User: An arginine on one of the target's helices sits among aromatic and acidic side chains of an antibody Fv. The target is a bacterial DUF222 domain-containing protein.

Target sequence: MVEYLIDRRGGFTGLPASGTCTDQSLDPEARRALDGLLDSPGSLPDDPGADRFTYTVTRVSGSARTTRAIPESLLPDAVRQVVKEQI

Starting Fv: VH: QVQLKQSDAELVKPGASVKISCKASGYTFTESNMHWVKQKPEQGLDWIGYINPDTGKAKYNEKFKDKVTLTADKSSSTASMHLNSLTSEDSAVYFCKRVSSDDEYWGQGTTLTVSS VL: DILMTQSHKFMSTSVGDRVSITCKASQDIIMVLAWYQQKPGRSPKVLIYSASKRFTGVPDRFTGSGSGTDFTLTISNVQSEDLTDYFCQQELYYPFTFGVGTKLELK

What holds them together?

Expert: All structures and outcomes here come from prediction, not from experiment. HC and LC mark the antibody's heavy and light chains, each numbered sequentially; residues without either label belong to the target.

That arginine, Arg32, forms salt bridges with HC Glu104 and LC Glu91 and rests against LC Tyr49 and LC Phe55. HC His35 hydrogen-bonds to Glu29, LC Lys53 pairs with Asp35 and Asp39, and the first LC loop covers a patch around Leu37.

User: What happens with HC S101E, LC Y49W and LC K53N?

Expert: The design ranks worse, with no reliable binding pose. HC Ser101 only grazes the target, but the other mutations alter the ring against Arg32 and remove the charge facing Asp35 and Asp39. Their effects cannot be separated.

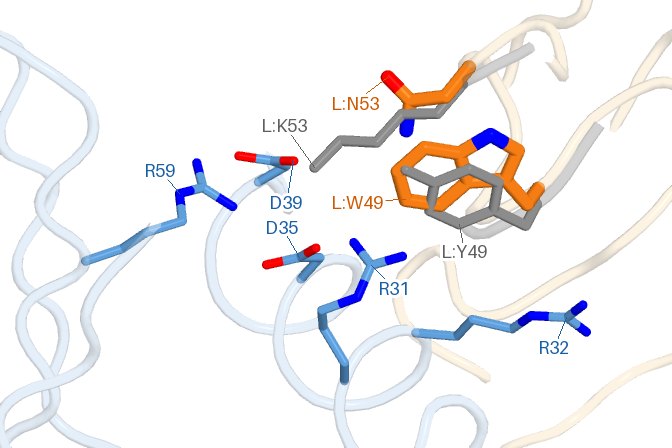
LC Y49W and K53N overlaid on the starting pose near Arg32, Asp35 and Asp39, with old side chains gray, new ones orange and target residues blue. Throughout, dashed lines are the polar contacts of just the one model drawn; a bond that most other predictions lack is treated as absent in the text.

User: How about HC E104W with LC M31Q and V32A?

Expert: The predicted effect is negative, and the pose is uncertain. A salt bridge to Arg32 is given up, the methionine on Gly36, Ser40 and Pro41 becomes polar, and the valine on Ala33 shrinks. Any could contribute.

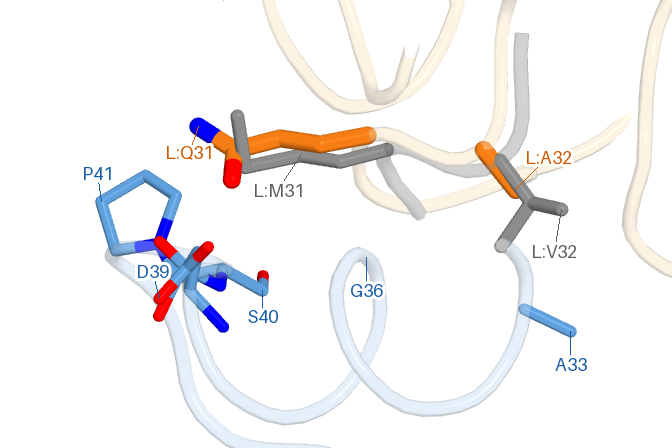
LC M31Q and V32A overlaid on the starting pose near Ala33, Gly36 and Pro41.

User: And LC F96W alone?

Expert: It ranks far better and becomes the current lead. The phenylalanine makes no consistent contact, whereas the larger tryptophan packs against Glu29, probably filling unused space. HC Asn33 also gains a hydrogen bond to Asp27 and LC Leu92 meets Leu37, although HC His35 loses its packing on Glu29.

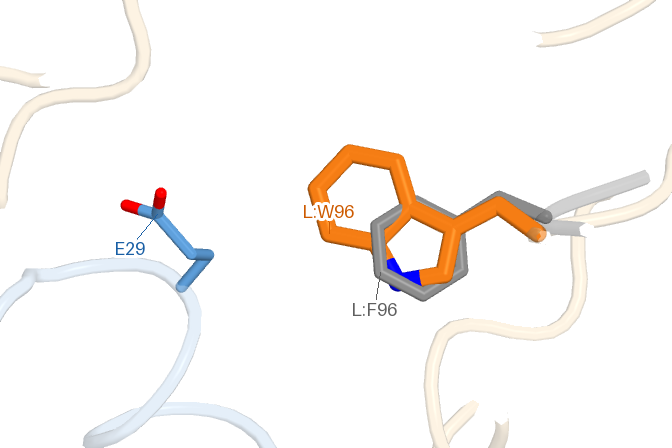
LC F96W beside Glu29.

User: What do LC S50F and E91D do?

Expert: The modelled interface deteriorates sharply, leaving no dependable pose. LC Ser50 skims Arg32 and Gly36, where a ring may not fit, and aspartate may be too short to preserve LC Glu91's salt bridge to Arg32.

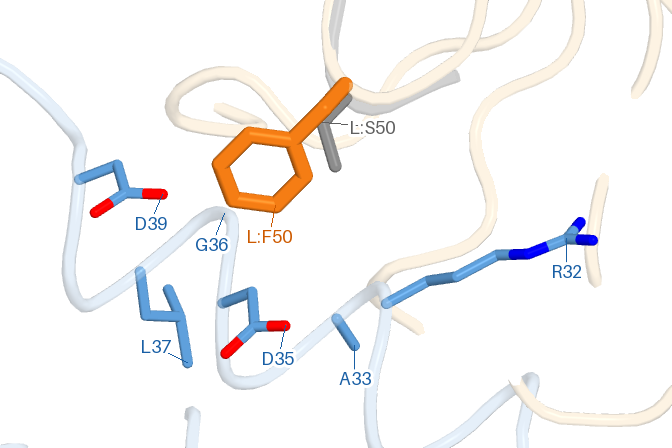
LC S50F and E91D's position-50 change overlaid on the earlier pose near Arg32 and Gly36.

User: What about LC S50T?

Expert: The ranking is essentially unchanged, so the current lead stays. Like serine, threonine only brushes Arg32 and Gly36; its extra methyl seems tolerated.

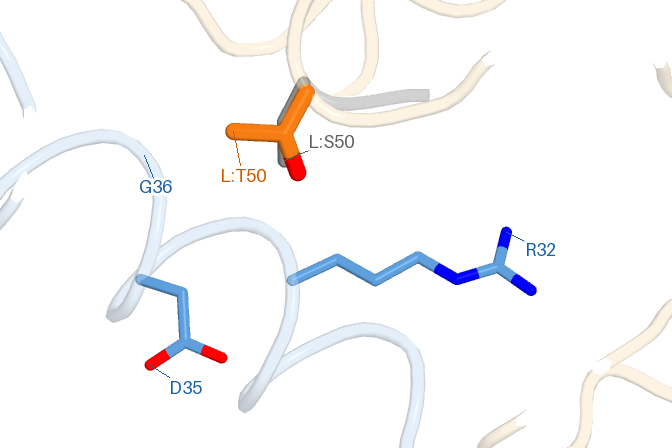
LC S50T near Arg32, Asp35 and Gly36.

User: How does HC N33G with LC Y94M fare?

Expert: It ranks far worse and cannot be placed reliably. Glycine forfeits HC Asn33's hydrogen bonds to Asp27 and Glu29 and may loosen the loop. LC Tyr94 has little contact with Glu29, but its replacement could matter too.

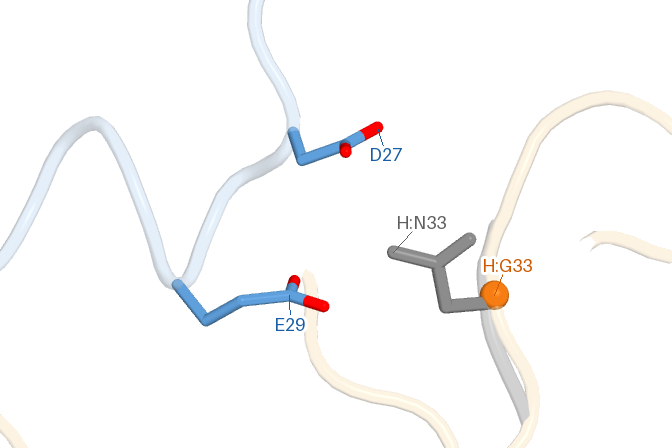
HC N33G overlaid on the earlier pose near Asp27 and Glu29.

User: Suppose HC N33L is paired with HC V99D?

Expert: Predicted affinity decreases steeply, and no clear pose emerges. Leucine cannot make the asparagine's hydrogen bonds. Aspartate replaces a valine packed against Pro28 and Glu29, plausibly putting one negative charge against another.

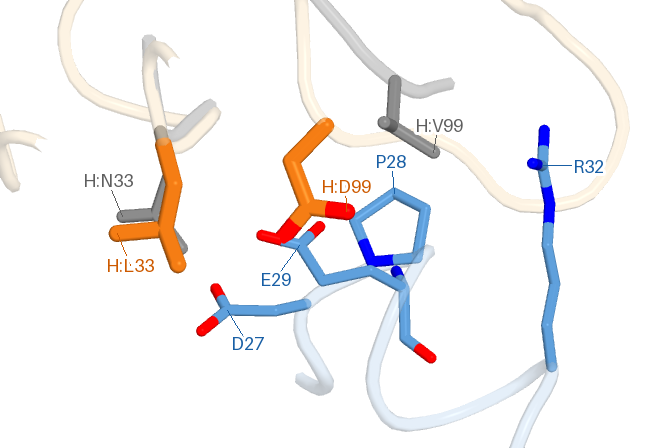
HC V99D and N33L overlaid on the earlier pose near Asp27, Pro28 and Glu29.

User: And HC V99T by itself?

Expert: This design ranks far worse, without a trustworthy pose. Threonine has nearly valine's shape but swaps a methyl for a hydroxyl, suggesting that the spot against Pro28 and Glu29 needs a nonpolar side chain.

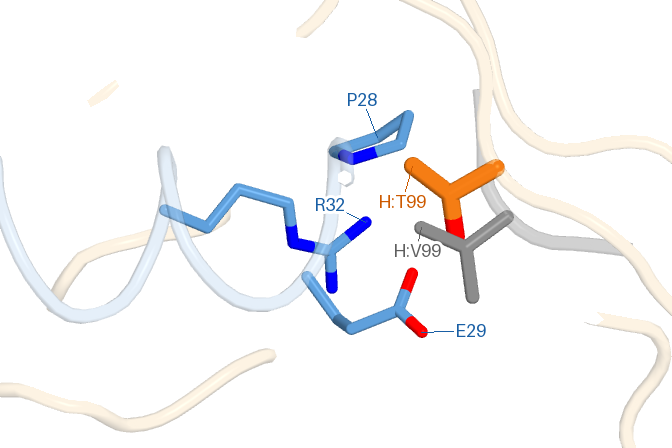
HC V99T near Pro28, Glu29 and Arg32.

User: What comes of HC N33G with LC I30V?

Expert: The predicted effect is strongly negative, and the placement is uncertain. The hydrogen bonds to Asp27 and Glu29 go, while the isoleucine on Leu37 and Leu44 gets shorter. Both designs containing HC N33G fare badly, which casts suspicion on glycine without isolating it.

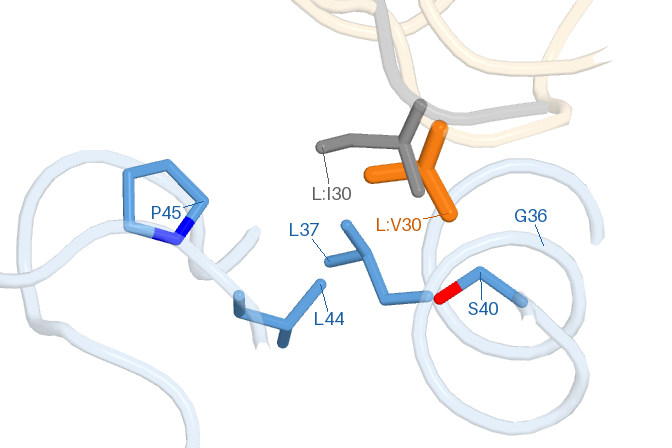
LC I30V overlaid on the earlier pose near Leu37 and Leu44.

User: How about HC V99Q with LC S50T and K53H?

Expert: The modelled interface deteriorates badly, with no settled pose. LC S50T is neutral alone, so the likelier causes are a polar glutamine against Pro28 and Glu29, or losing the lysine that pairs with Asp39.

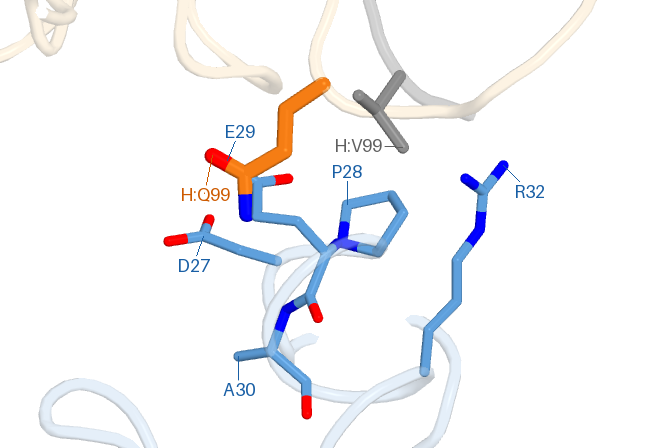
HC V99Q overlaid on the earlier pose near Pro28 and Glu29.

User: What does HC V99I do?

Expert: It ranks about level, and the current lead is retained. Isoleucine touches Pro28, Glu29 and Arg32 only lightly, where valine packs against the first two. Its tolerance fits a preference for nonpolar residues here.

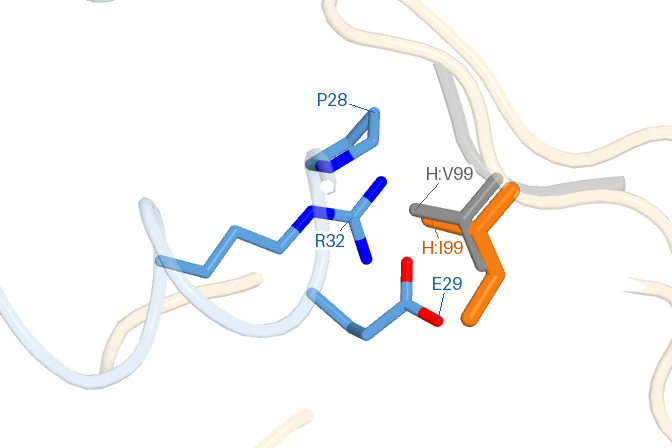
HC V99I near Pro28, Glu29 and Arg32.

User: And HC S101F with LC I30Y?

Expert: Predicted affinity increases, and both mutations enter the current lead. Phenylalanine packs against Asp23 and Arg31, where serine only grazes Pro28 and Arg31. Tyrosine keeps the isoleucine's contacts with Leu37 and Leu44 and extends to Ser40, Pro45 and Leu74. HC His35 regains its packing on Glu29, while HC Asn33 loses its bond to Asp27. Both rings cover more surface, so either may be responsible.

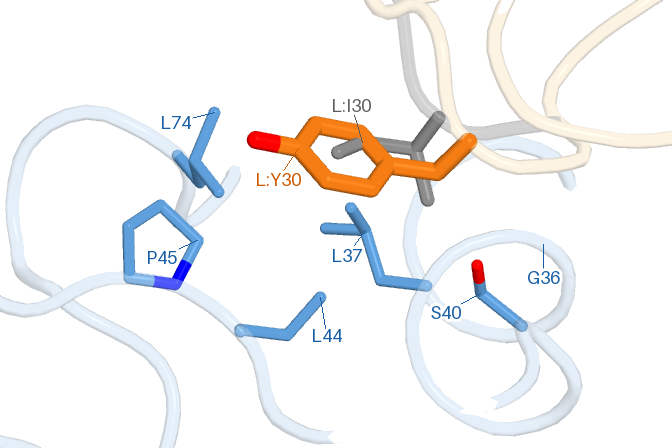
LC I30Y among Leu37, Ser40, Leu44, Pro45 and Leu74.

User: What about HC S100T, HC D103S and LC S50R?

Expert: The design ranks worse despite new polar contacts. HC Thr100 makes a backbone hydrogen bond with Arg32, and LC Arg50 forms salt bridges with Asp35 and Asp39; HC position 103 remains marginal. However, the new arginine lies near the like-charged Arg59, and packing is lost between HC Val99 and Pro28, HC Phe101 and Asp23, and LC Tyr49 and Arg32. These costs may outweigh the gains.

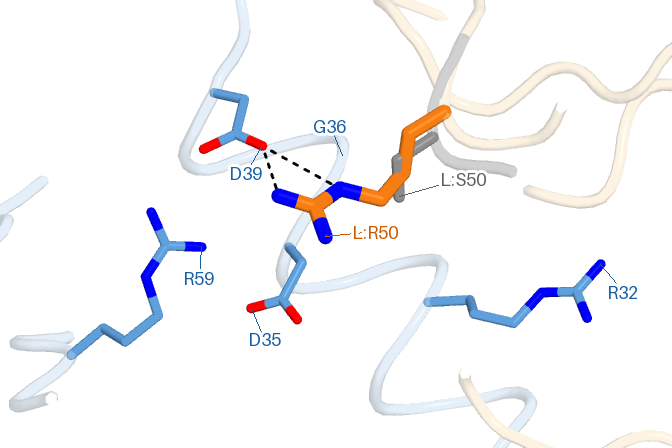
LC S50R near Asp35, Asp39 and Arg59.

User: How do LC M31Y and V32L fare?

Expert: The predicted effect is strongly negative. Tyrosine keeps the methionine's contacts with Asp39, Ser40 and Pro41 but loses Gly36, while leucine adds Leu37 to the valine's Ala33 and Gly36. Farther away, HC His35, HC Phe101 and HC Glu104 all lose packing. Extra bulk against the helix may shift the whole Fv.

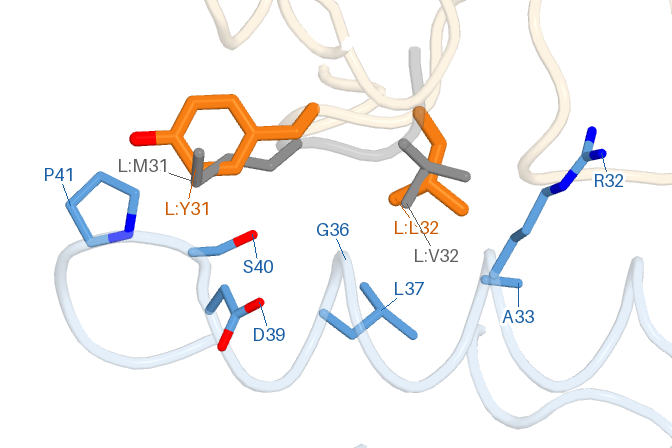
LC M31Y and V32L near Ala33, Gly36, Leu37 and Pro41.

User: What happens with LC Y30I, Y93N and W96Y?

Expert: It ranks far worse. Isoleucine retreats to Leu37 and Leu44, asparagine gives up LC Tyr93's contact with Leu74, and tyrosine scarcely reaches Glu29, where tryptophan packs. New HC backbone hydrogen bonds with Arg32 apparently cannot offset the lost aromatic surface.

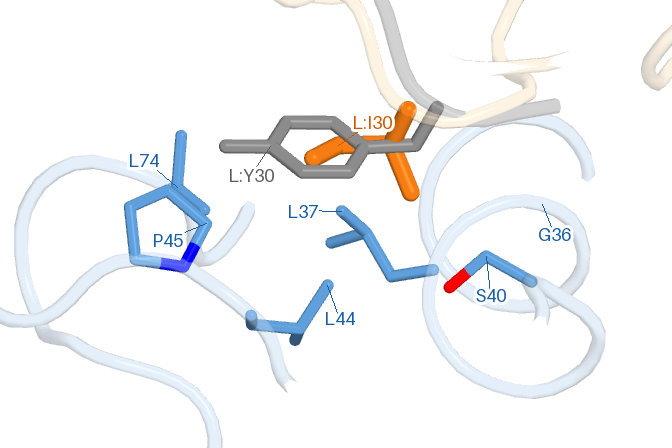
LC Y30I near Leu37, Leu44, Pro45 and Leu74.

User: And HC N33Y, HC F101D and LC E91F?

Expert: Predicted affinity decreases greatly, and no convincing pose remains. The mutations replace the asparagine bonded to Glu29, put an acid where a ring meets Asp23 and Arg31, and remove a salt bridge to Arg32. Each is a plausible cause.

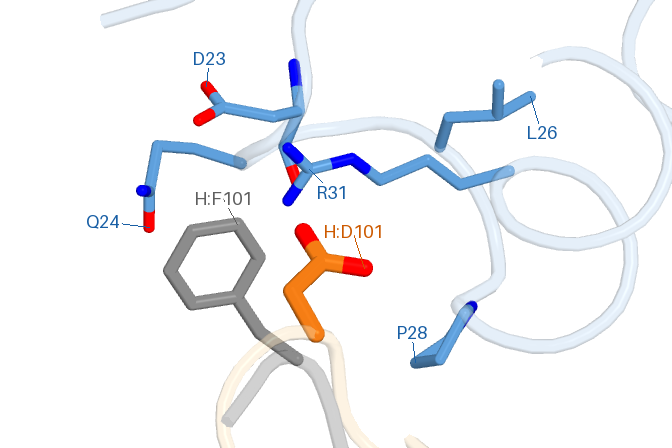
HC F101D overlaid on the earlier pose near Asp23 and Arg31.

User: What about HC N33L, HC V99I and LC S50T?

Expert: The modelled interface improves, making this the current lead. Leucine trades the hydrogen bond to Glu29 for packing, isoleucine adds Arg32 to the valine's Pro28 and Glu29, and threonine settles against Asp35, which serine only skims. LC Met31 gains a backbone-to-backbone hydrogen bond with Gly36, though LC Leu92 leaves Leu37.

HC V99I and LC S50T are each neutral in an earlier background, so the gain could come from leucine or from the combination. Leucine's acceptance also points to aspartate as the problem in the N33L and V99D pair.

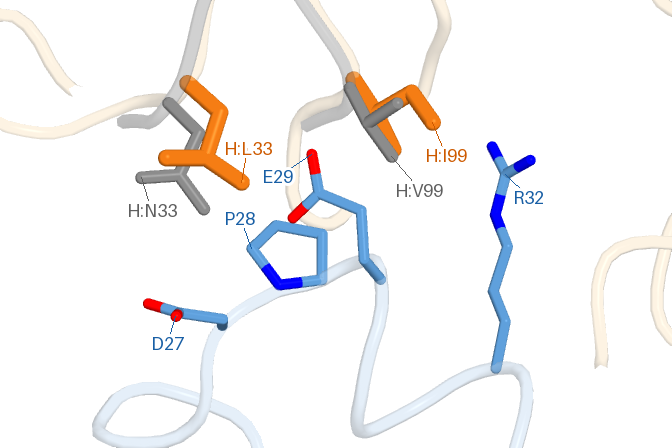
HC V99I and N33L near Pro28, Glu29 and Arg32.

User: How does HC F101Y with LC Y30F and K53L fare?

Expert: It ranks worse. HC Tyr101 adds hydrogen bonds to the backbone of Asp23 and Leu26, and LC Phe30 touches the same residues as the tyrosine. LC Leu53 makes no lasting contact, so losing the lysine's salt bridge to Asp39 is the likeliest cost, even though that lysine sits near Arg59.

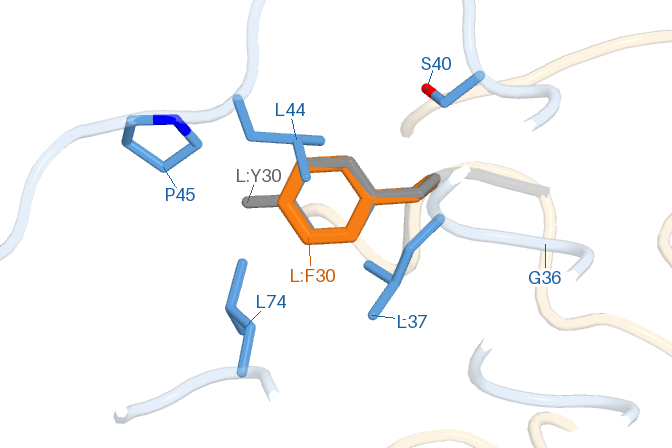
LC Y30F among Leu37, Leu44, Pro45 and Leu74.

User: Which design ranks best overall, and what does this target want?

Expert: The best carries HC N33L, V99I and S101F with LC I30Y, S50T and F96W. It ranks far better than the start, and its interface is predicted with confidence.

Final Fv: VH: QVQLKQSDAELVKPGASVKISCKASGYTFTESLMHWVKQKPEQGLDWIGYINPDTGKAKYNEKFKDKVTLTADKSSSTASMHLNSLTSEDSAVYFCKRISFDDEYWGQGTTLTVSS VL: DILMTQSHKFMSTSVGDRVSITCKASQDIYMVLAWYQQKPGRSPKVLIYTASKRFTGVPDRFTGSGSGTDFTLTISNVQSEDLTDYFCQQELYYPWTFGVGTKLELK

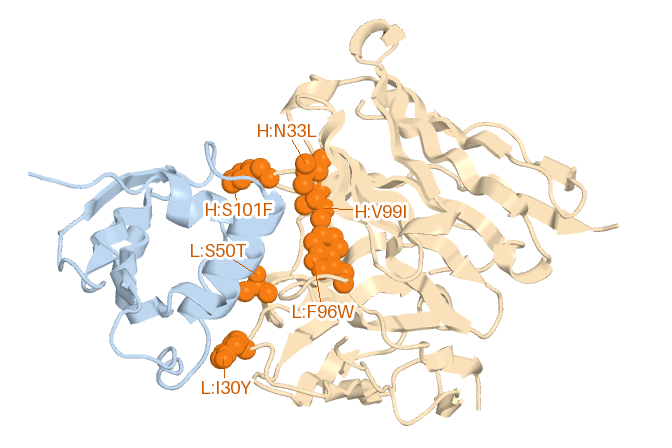
The whole final complex, with the target pale blue, the binder pale orange and side chains that differ from the start as orange spheres.

The predictions favor keeping Arg32 surrounded by the acids HC Glu104 and LC Glu91 and the rings of LC Tyr49 and LC Phe55, and keeping LC Lys53 opposite Asp39, although these positions change only alongside others. Around Pro28 and Glu29, they favor tryptophan at LC 96, valine or isoleucine at HC 99, and leucine or asparagine at HC 33, with HC His35 supplying a hydrogen bond. Aromatic side chains suit LC 30 and LC 93 on the hydrophobic patch around Leu37 and Leu74, and HC 101 beside Asp23 and Arg31.

They disfavor polar residues at HC 99 and, less certainly, glycine at HC 33 and added bulk at LC 31, 32 and 50, where methionine, valine and a small serine or threonine fit closely against the helix.